Designing a minibinder against an anti-sigma factor antagonist

The target is an anti-sigma factor antagonist from Desulfatirhabdium butyrativorans, or possibly one domain of it. The site is a mostly helical surface where hydrophobic side chains lie among polar and positively charged ones.

Target sequence: MDILTETAAERTIGRLKGRMDTLTTKTFDQWFANQMEQSRTRLILDMSELVYISSSGLRSLLAAAKQIKAAGGTLVLCGLTGVVRQVFQLSGFFTIFQVVDDLDKALQATG

The starting binder, 80 residues long: DVLSESEVKIIISKMRQAEEKVKKKVDPDDKKAKKKLKKFEKALKKLEKNDGKDDDEFWDLLDDVLDALVELIEFLEENQ

Predicted complex (target, then binder):
């Protein structure tokens, strides 16, 4: 799993690539801890190149969302597609996370 | 615990709704689809019994439920 970090107008974008499962979720946890260490609390996760997510990945995303909310920030997910989008629809996580269609909408939601 | 009690209830409710929808798509004469449906239903019963009482176990059981459900849905889509 790879995460490409970009900054756009005081927002930090993490572009997730590959699989987010029990073996690779720590990559996200470390990335997120680094963002919090740098006081980056306006986060966008672009998931358009993420092809799989397990419950361990969902758990880490939810933990991150709650930590950001506690810090007075925002975490927005965007670009969900394929089986990842299906998992969110089936699990009800669209009602738990702030999810928008694409990066442009995510930039509006964090501005 | 990462999940709140209300979030646990949301997840369980959605899994029951998904079960209702996929059951309608399973041909009763398709033994492979029935086996996958049974696997999903068995996993969902375990998740409901836990009901968020043990957070680590709930997430492990949820993984089982989602894996079984996605596997069943993909099987049905490929064989329609």
């Amino acid at each position: 799993m790879d995460i490409l970090t970009e900054t756009a107008a005081e927002r930090t974008i993490g572009r997730l690539k590959g699989r987010m499962d029990t073996l690779t979720t720590k990559t996200f946890d470390q990335w997120f801890a680094n963002q919090m260490e740098q006081s980056r609390t306006r986060l966008i996760l672009d998931m358009s190149e993420l092809v799989y997510i397990s419950s361990s990945g969902l758990r880490s995303l939810l933990a991150a969302a709650k930590q950001i909310k506690a810090a007075g920030g925002t975490l927005v997910l965007c670009g969900l597609t394929g089986v990842v989008r299906q998992v969110f629809q089936l699990s009800g996580f669209f009602t738990i996370f702030q999810v928008v269609d694409d990066l442009d909408k995510a930039l509006q939601a964090t501005g | 615990d990462v999940l709140s009690e209300s979030e646990v209830k949301i997840i369980i409710s959605k899994m029951r709704q998904a079960e209702e929808k996929v059951k309608k798509k399973v041909d009763p004469d398709d033994k492979k689809a029935k086996k996958k449906l049974k696997k999903f239903e068995k996993a969902l019963k375990k998740l409901e019994k836990n009901d968020g009482k043990d957070d680590d176990e709930f997430w492990d059981l949820l993984d089982d439920v989602l894996d079984a459900l996605v596997e069943l849905i993909e099987f049905l889509e490929e064989n329609q």

The binder faces this site with its first and third helices and its N-terminal loop. Every structure and binding outcome here is computed, and none has been measured in the lab. Each design makes changes to the binder and is compared with the parent, the best design so far.

Problem: In the starting binder, L3 rests on target L62, D55 forms a salt bridge with target R59, and D63 hydrogen-bonds to target S55. Could L3F, D55L and D63E loosen the binder's grip?

Solution: Yes, the predicted grip loosens sharply. F3 only grazes target L62, L55 has no lasting contact, and E63 reaches target R59 while keeping a backbone hydrogen bond with S55. The binder shifts and its I11 leaves target F93. No single change can be blamed, and the starting binder stays the parent.

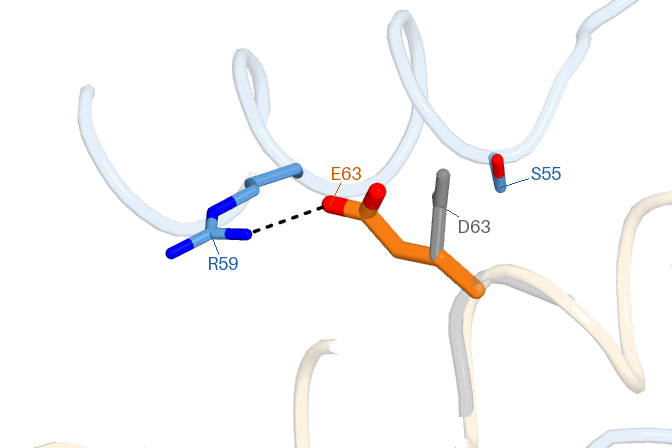
D63E beside target S55 and R59, with the parent overlaid on the new pose, the old side chain gray, the new one orange and target residues blue. These views use one predicted model apiece and draw its polar contacts as dashes; only those that persist from model to model count as bonds in the text.

Problem: Binder V70, in the third helix, lies against target V83. Is V70L expected to raise or lower affinity?

Solution: It is expected to raise it. Leucine keeps target V83 and also reaches Q86 and L90. The added packing probably outweighs a lost hydrogen bond between binder D67 and target Y52. This design becomes the parent.

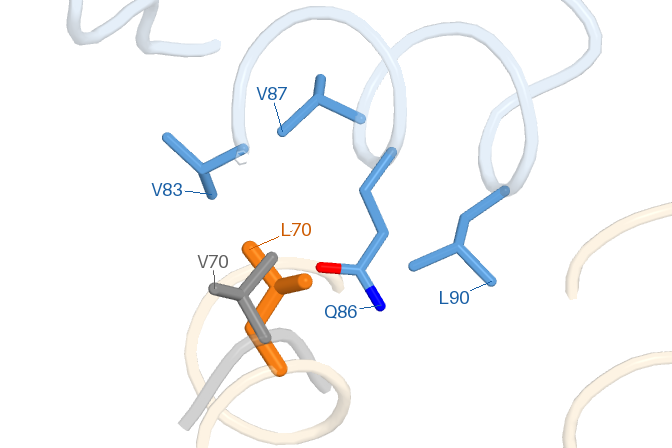
V70L with target V83, Q86, V87 and L90.

Problem: Binder V2, in the N-terminal loop, touches target R59, L62 and A63 and makes a backbone hydrogen bond with K66. What's the likely effect of V2W?

Solution: Likely a large loss in binding. Tryptophan keeps that bond and target A63, but trades R59 and L62 for K66 and Q67. The ring may be too bulky to sit where valine does. The change is dropped.

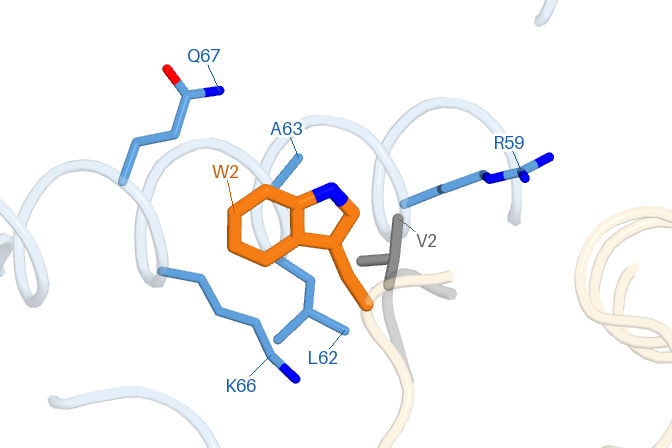
V2W with target R59, L62, A63, K66 and Q67.

Problem: Binder I11, in the first helix, contacts target F93, while binder L62 and L69, in the third, contact target S55 and L90 respectively. I need a binder at least as good as the parent. Does I11M with L62F and L69H clear that bar?

Solution: No, it is predicted to fall short. All three keep their partners, and F62 adds target L58 and S91, but binder W59 loses target L62 and binder L70 loses target L90. Crowding, or a polar histidine against leucine, could be responsible. The parent stands.

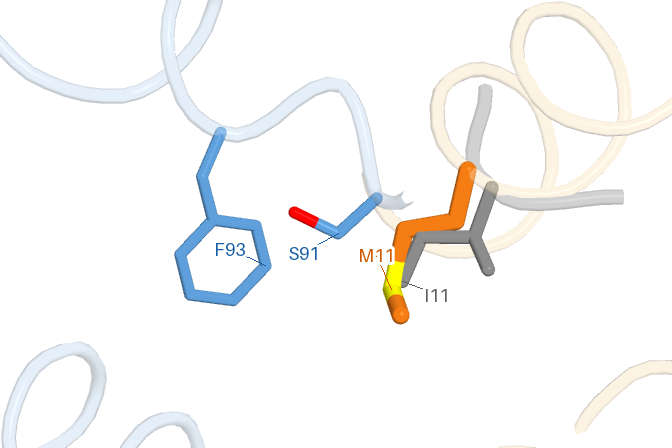
I11M near target S91 and F93.

Problem: In the first helix, binder K14 lies against target S91 and G92, and M15 against L90 and S91. Binder D63 hydrogen-bonds to target S55. What's the verdict on K14A, M15L and D63N?

Solution: Unfavorable, with much weaker predicted binding. The binder docks differently, with A14 on target G92 and I96, L15 brushing S91 and F93, and N63 on R59 instead of S55. This design cannot show which change moves it, and none is kept.

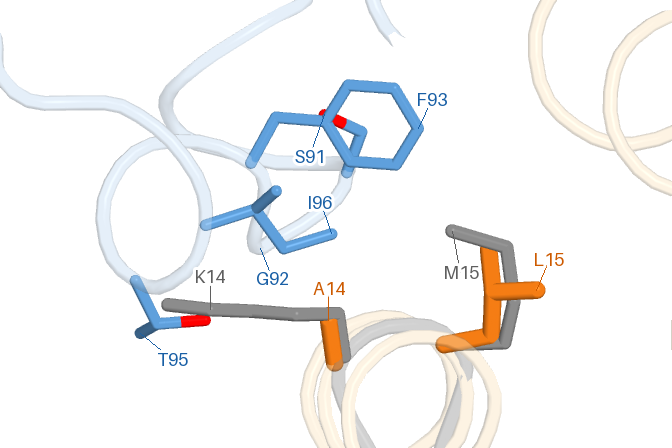
K14A and M15L near target S91, G92, F93 and I96, with the parent overlaid on the new pose.

Problem: Binder E7, in the first helix, pairs with target K66 and touches I96. Binder I10 skims target G92 and T95, and D55 pairs with R59. How do E7K, I10A and D55P affect binding?

Solution: Predicted binding is greatly reduced, and the complex is too uncertain to read contacts from. Lysine may repel target K66 and proline may disturb the third helix, but the effects cannot be separated. The parent stays.

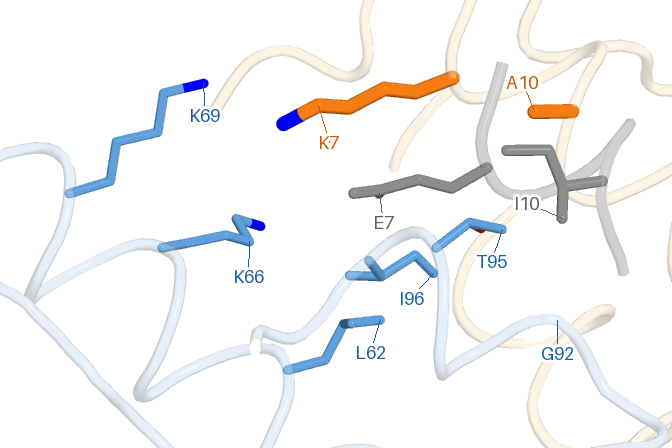
E7K and I10A with target L62, K66, G92, T95 and I96.

Problem: Binder S4, in the N-terminal loop, grazes target K66. Binder D56, in the third helix, forms a salt bridge with target R59, and D63 bonds to S55. Could S4N, D56E and D63S cost the binder some grip?

Solution: Yes, the modelled grip is far looser. N4 and E56 behave like the residues they replace, but S63 hardly reaches target S55 and the binder shifts. Serine's short reach is the likeliest cause, though it is not tested alone. The design is discarded.

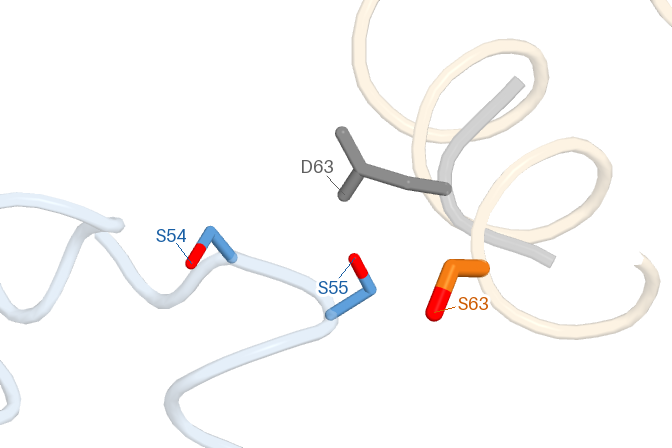
D63S beside target S54 and S55.

Problem: Binder K35 sits in the second helix, with no lasting target contact. Is K35R expected to enhance or reduce affinity?

Solution: Expected to do neither. Arginine keeps the charge and also stays clear of the target. Binder L70 loses touch with target L90, at no apparent cost. The parent is retained.

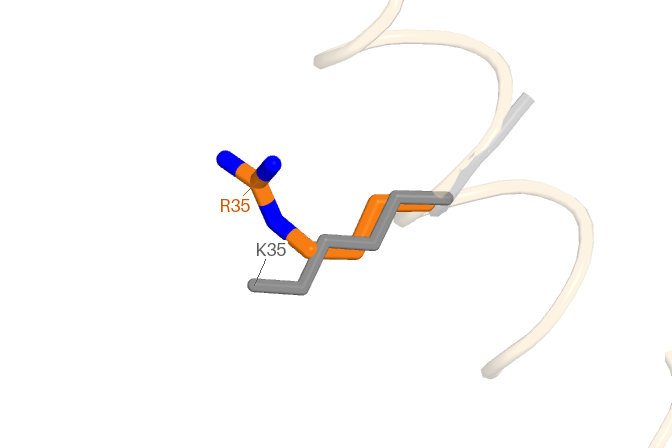
K35R, with no target residue close enough to draw.

Problem: Binder D55 pairs with target R59, and D63 bonds to both the side chain and backbone of target S55. What's the likely effect of D55E with D63N?

Solution: Likely a gain in binding. N63 preserves the hydrogen bonds, E55 only brushes target R59, and binder I10 settles onto target G92. Asparagine offers aspartate's reach without its charge, which may suit a neutral serine, but the contacts do not clearly explain the gain. Both changes pass into the new parent.

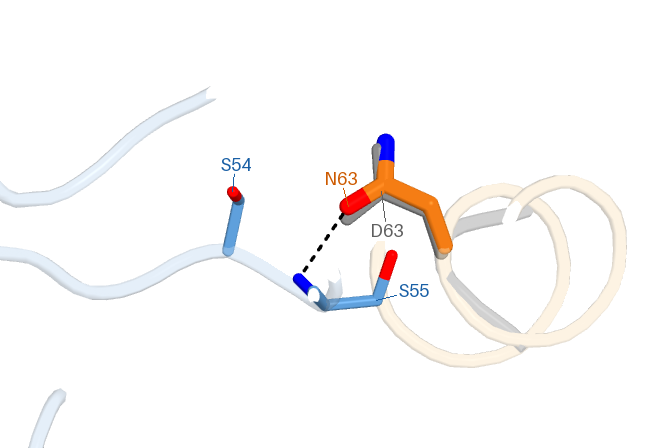
D63N beside target S54 and S55.

Problem: Binder K14 rests on target S91 and G92, while P28 lies in a loop with no steady contact. Does K14A with P28G at least match the parent?

Solution: No, its predicted binding falls far short. G28 stays off the target, while A14 meets target G92 and I96 in a different pose. Both designs containing K14A dock differently, suggesting that a bare methyl group cannot hold this spot. Neither change is kept.

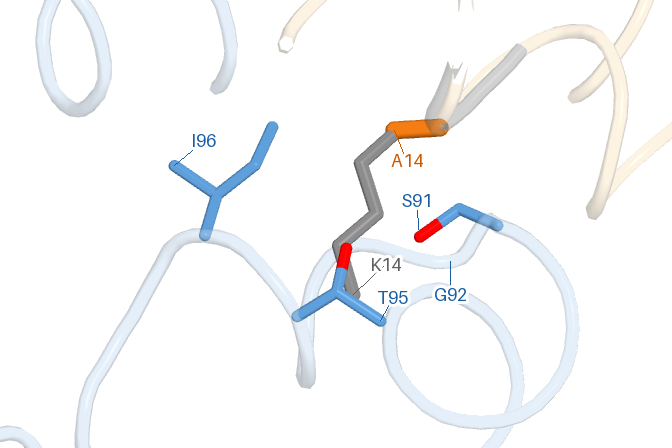
K14A near target S91, G92, T95 and I96, with the parent overlaid on the new pose.

Problem: Binder I11 contacts target F93, and binder L66, in the third helix, lightly touches target L58, V87, L90 and S91. What's the verdict on I11F and L66M?

Solution: Unfavorable, with a large predicted loss. F11 spreads over target S91, F93 and I96, and M66 presses on V87, L90 and S91. Yet binder L3, E7 and I10 each lose a contact, so the new side chains may be wedging the first helix away. The parent remains.

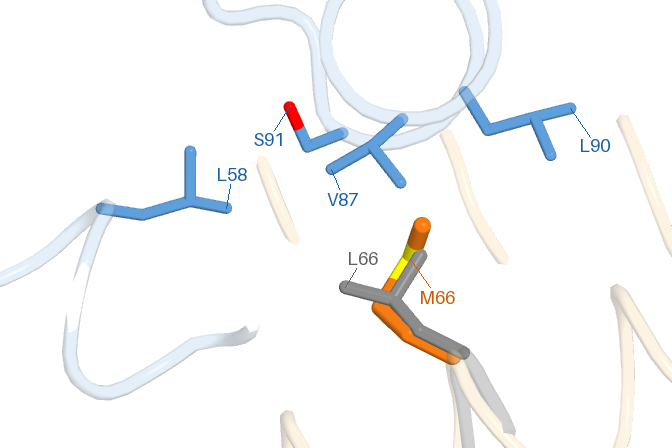
L66M with target L58, V87, L90 and S91.

Problem: Binder V2 sits on target L62 and A63, binder L66 skims the surface around target V87, and I73, in the third helix, rests on target L90. What do V2Q, L66I and I73H do to binding?

Solution: They greatly reduce it in the prediction. Q2 keeps only the backbone bond with target K66, I66 contacts V87, and H73 leaves L90 to hydrogen-bond with Q86. The new bond probably cannot repay the lost hydrophobic packing. The changes are dropped.

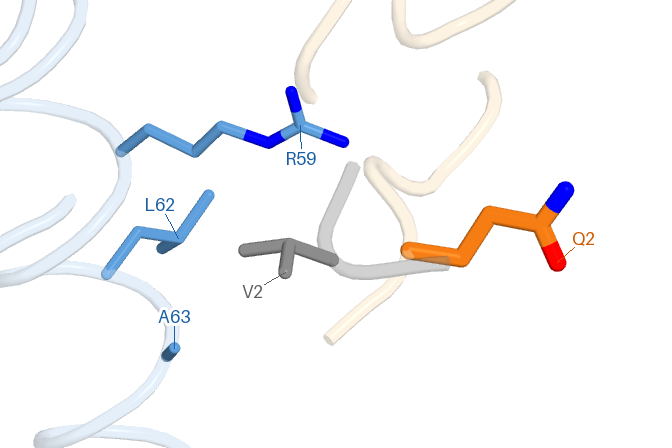
V2Q near target R59, L62 and A63.

Problem: Binder K14 lies against target S91 and G92, while M15 and L69 both touch target L90. Could K14S, M15L and L69V loosen the grip?

Solution: No, the predicted grip tightens. L15 and V69 stay on target L90, and S14 hydrogen-bonds to the backbone of Q89, L90 and G92. Its hydroxyl, which alanine lacks, may cap the end of that target helix, although the three changes share the credit. This is the new parent.

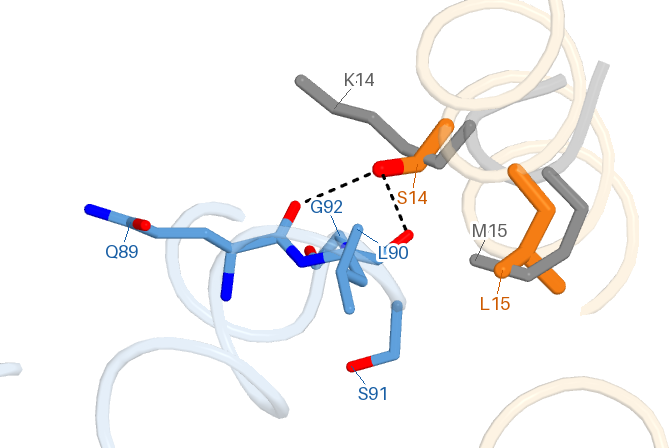
K14S and M15L with target Q89, L90, S91 and G92.

Problem: Binder E7 pairs with target K66 and touches L62 and I96. Binder I11 contacts target F93, and L66 skims the surface around target V87. Are E7W, I11N and L66Y expected to raise or lower affinity?

Solution: They are expected to lower it greatly. In a different pose, W7 touches target I96, N11 bonds to T95 and the I96 backbone, and Y66 lies across S91, G92, F93 and I96. The lost salt bridge and added bulk are plausible causes. The parent is unchanged.

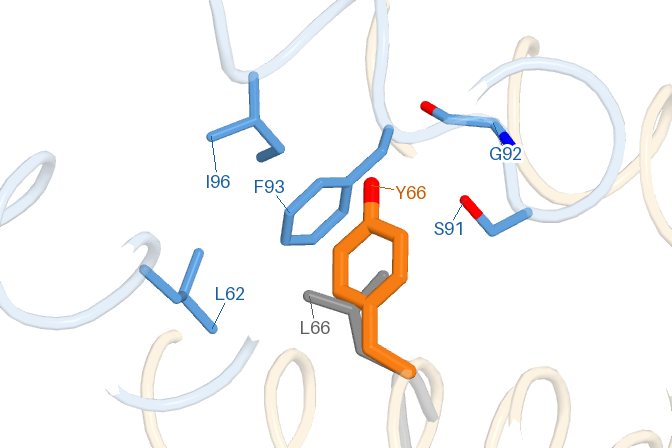
L66Y with target S91, G92, F93 and I96, with the parent overlaid on the new pose.

Problem: Binder V2 contacts target L62, A63 and K66, binder L3 grazes target L62 and K66, and D30 sits in a loop without steady contact. What's the likely effect of V2G, L3I and D30T?

Solution: Likely no real change. G2 gives up valine's packing and T30 stays clear, but I3 settles on target L62 and binder E55 pairs with target R59. These gains may offset the loss. The parent is kept.

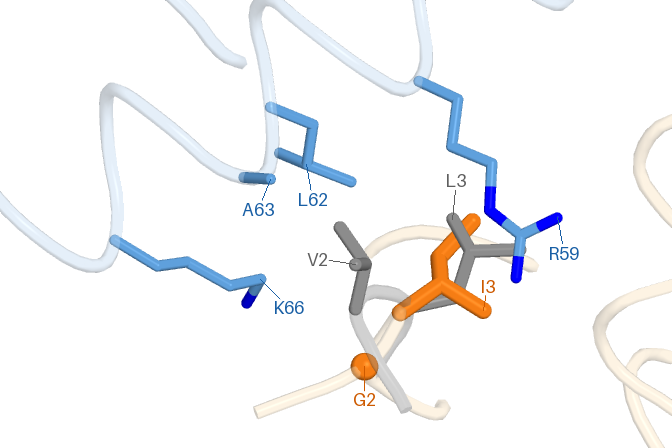
V2G and L3I near target R59, L62, A63 and K66.

Problem: Binder V2 rests on target L62 and A63, E7 pairs with target K66, and binder L62 lies against target S55. Does V2Y with E7Q and L62S bind at least as well as the parent?

Solution: No, it is predicted to fall far short. All three new residues make only glancing contact, and binder W59 loses target F93. Losing a charge pair and packing together probably explains it. The design is set aside.

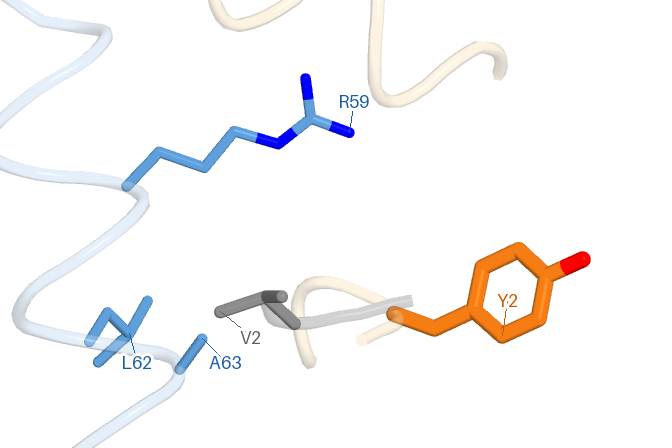
V2Y near target R59, L62 and A63.

Problem: Binder D56 forms a salt bridge with target R59. What's the verdict on D56E alone?

Solution: Indifferent, with no real change in predicted binding. The longer acid keeps the bridge, which suggests that the earlier loss with S4N, D56E and D63S comes from the other changes. The parent stays.

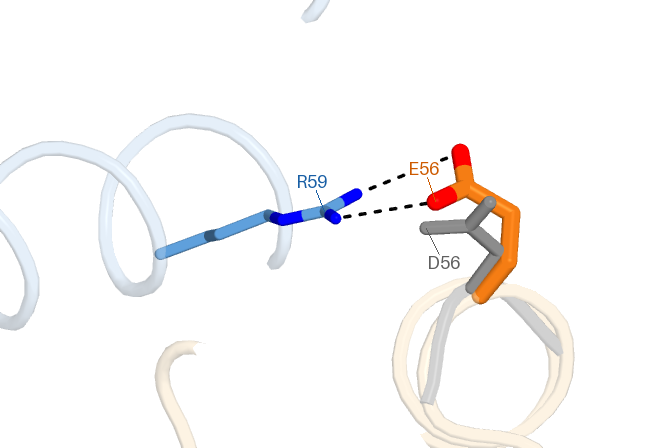
D56E with target R59.

The best design overall carries K14S, M15L, D55E, D63N, L69V and V70L. Its modelled interface is confident, and it is predicted to bind far better than the starting binder.

Final sequence: DVLSESEVKIIISSLRQAEEKVKKKVDPDDKKAKKKLKKFEKALKKLEKNDGKDEDEFWDLLNDVLDAVLELIEFLEENQ

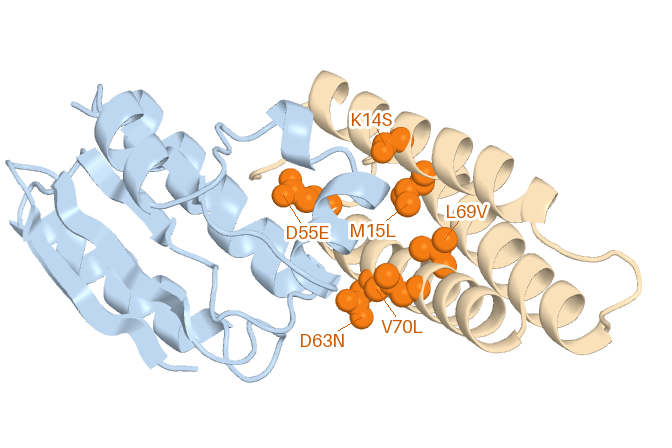
The final complex, with the target pale blue, the binder pale orange and side chains that differ from the start as orange spheres.

The predictions favor a binder that surrounds target L90 with modest aliphatic side chains at positions 15, 69, 70 and 73, with leucine preferred to valine at 70. Binder I11 covers target F93, and W59 spans target S55, L58, R59, L62 and F93, though that tryptophan is never varied. Binder L62 rests on target S55, and V2, or possibly I3 instead, covers target L62.

Around this packing, they favor serine at binder position 14 for the target backbone near G92, asparagine or aspartate at 63 for target S55, glutamate at 7 for target K66, and either acid at 56 for target R59. They disfavor tryptophan at 2. With less certainty, because the changes come in groups, they also disfavor alanine at 14, histidine beside target L90, losing the charge at 7, and replacing I11, L62 or L66, even when the replacement touches more of the target.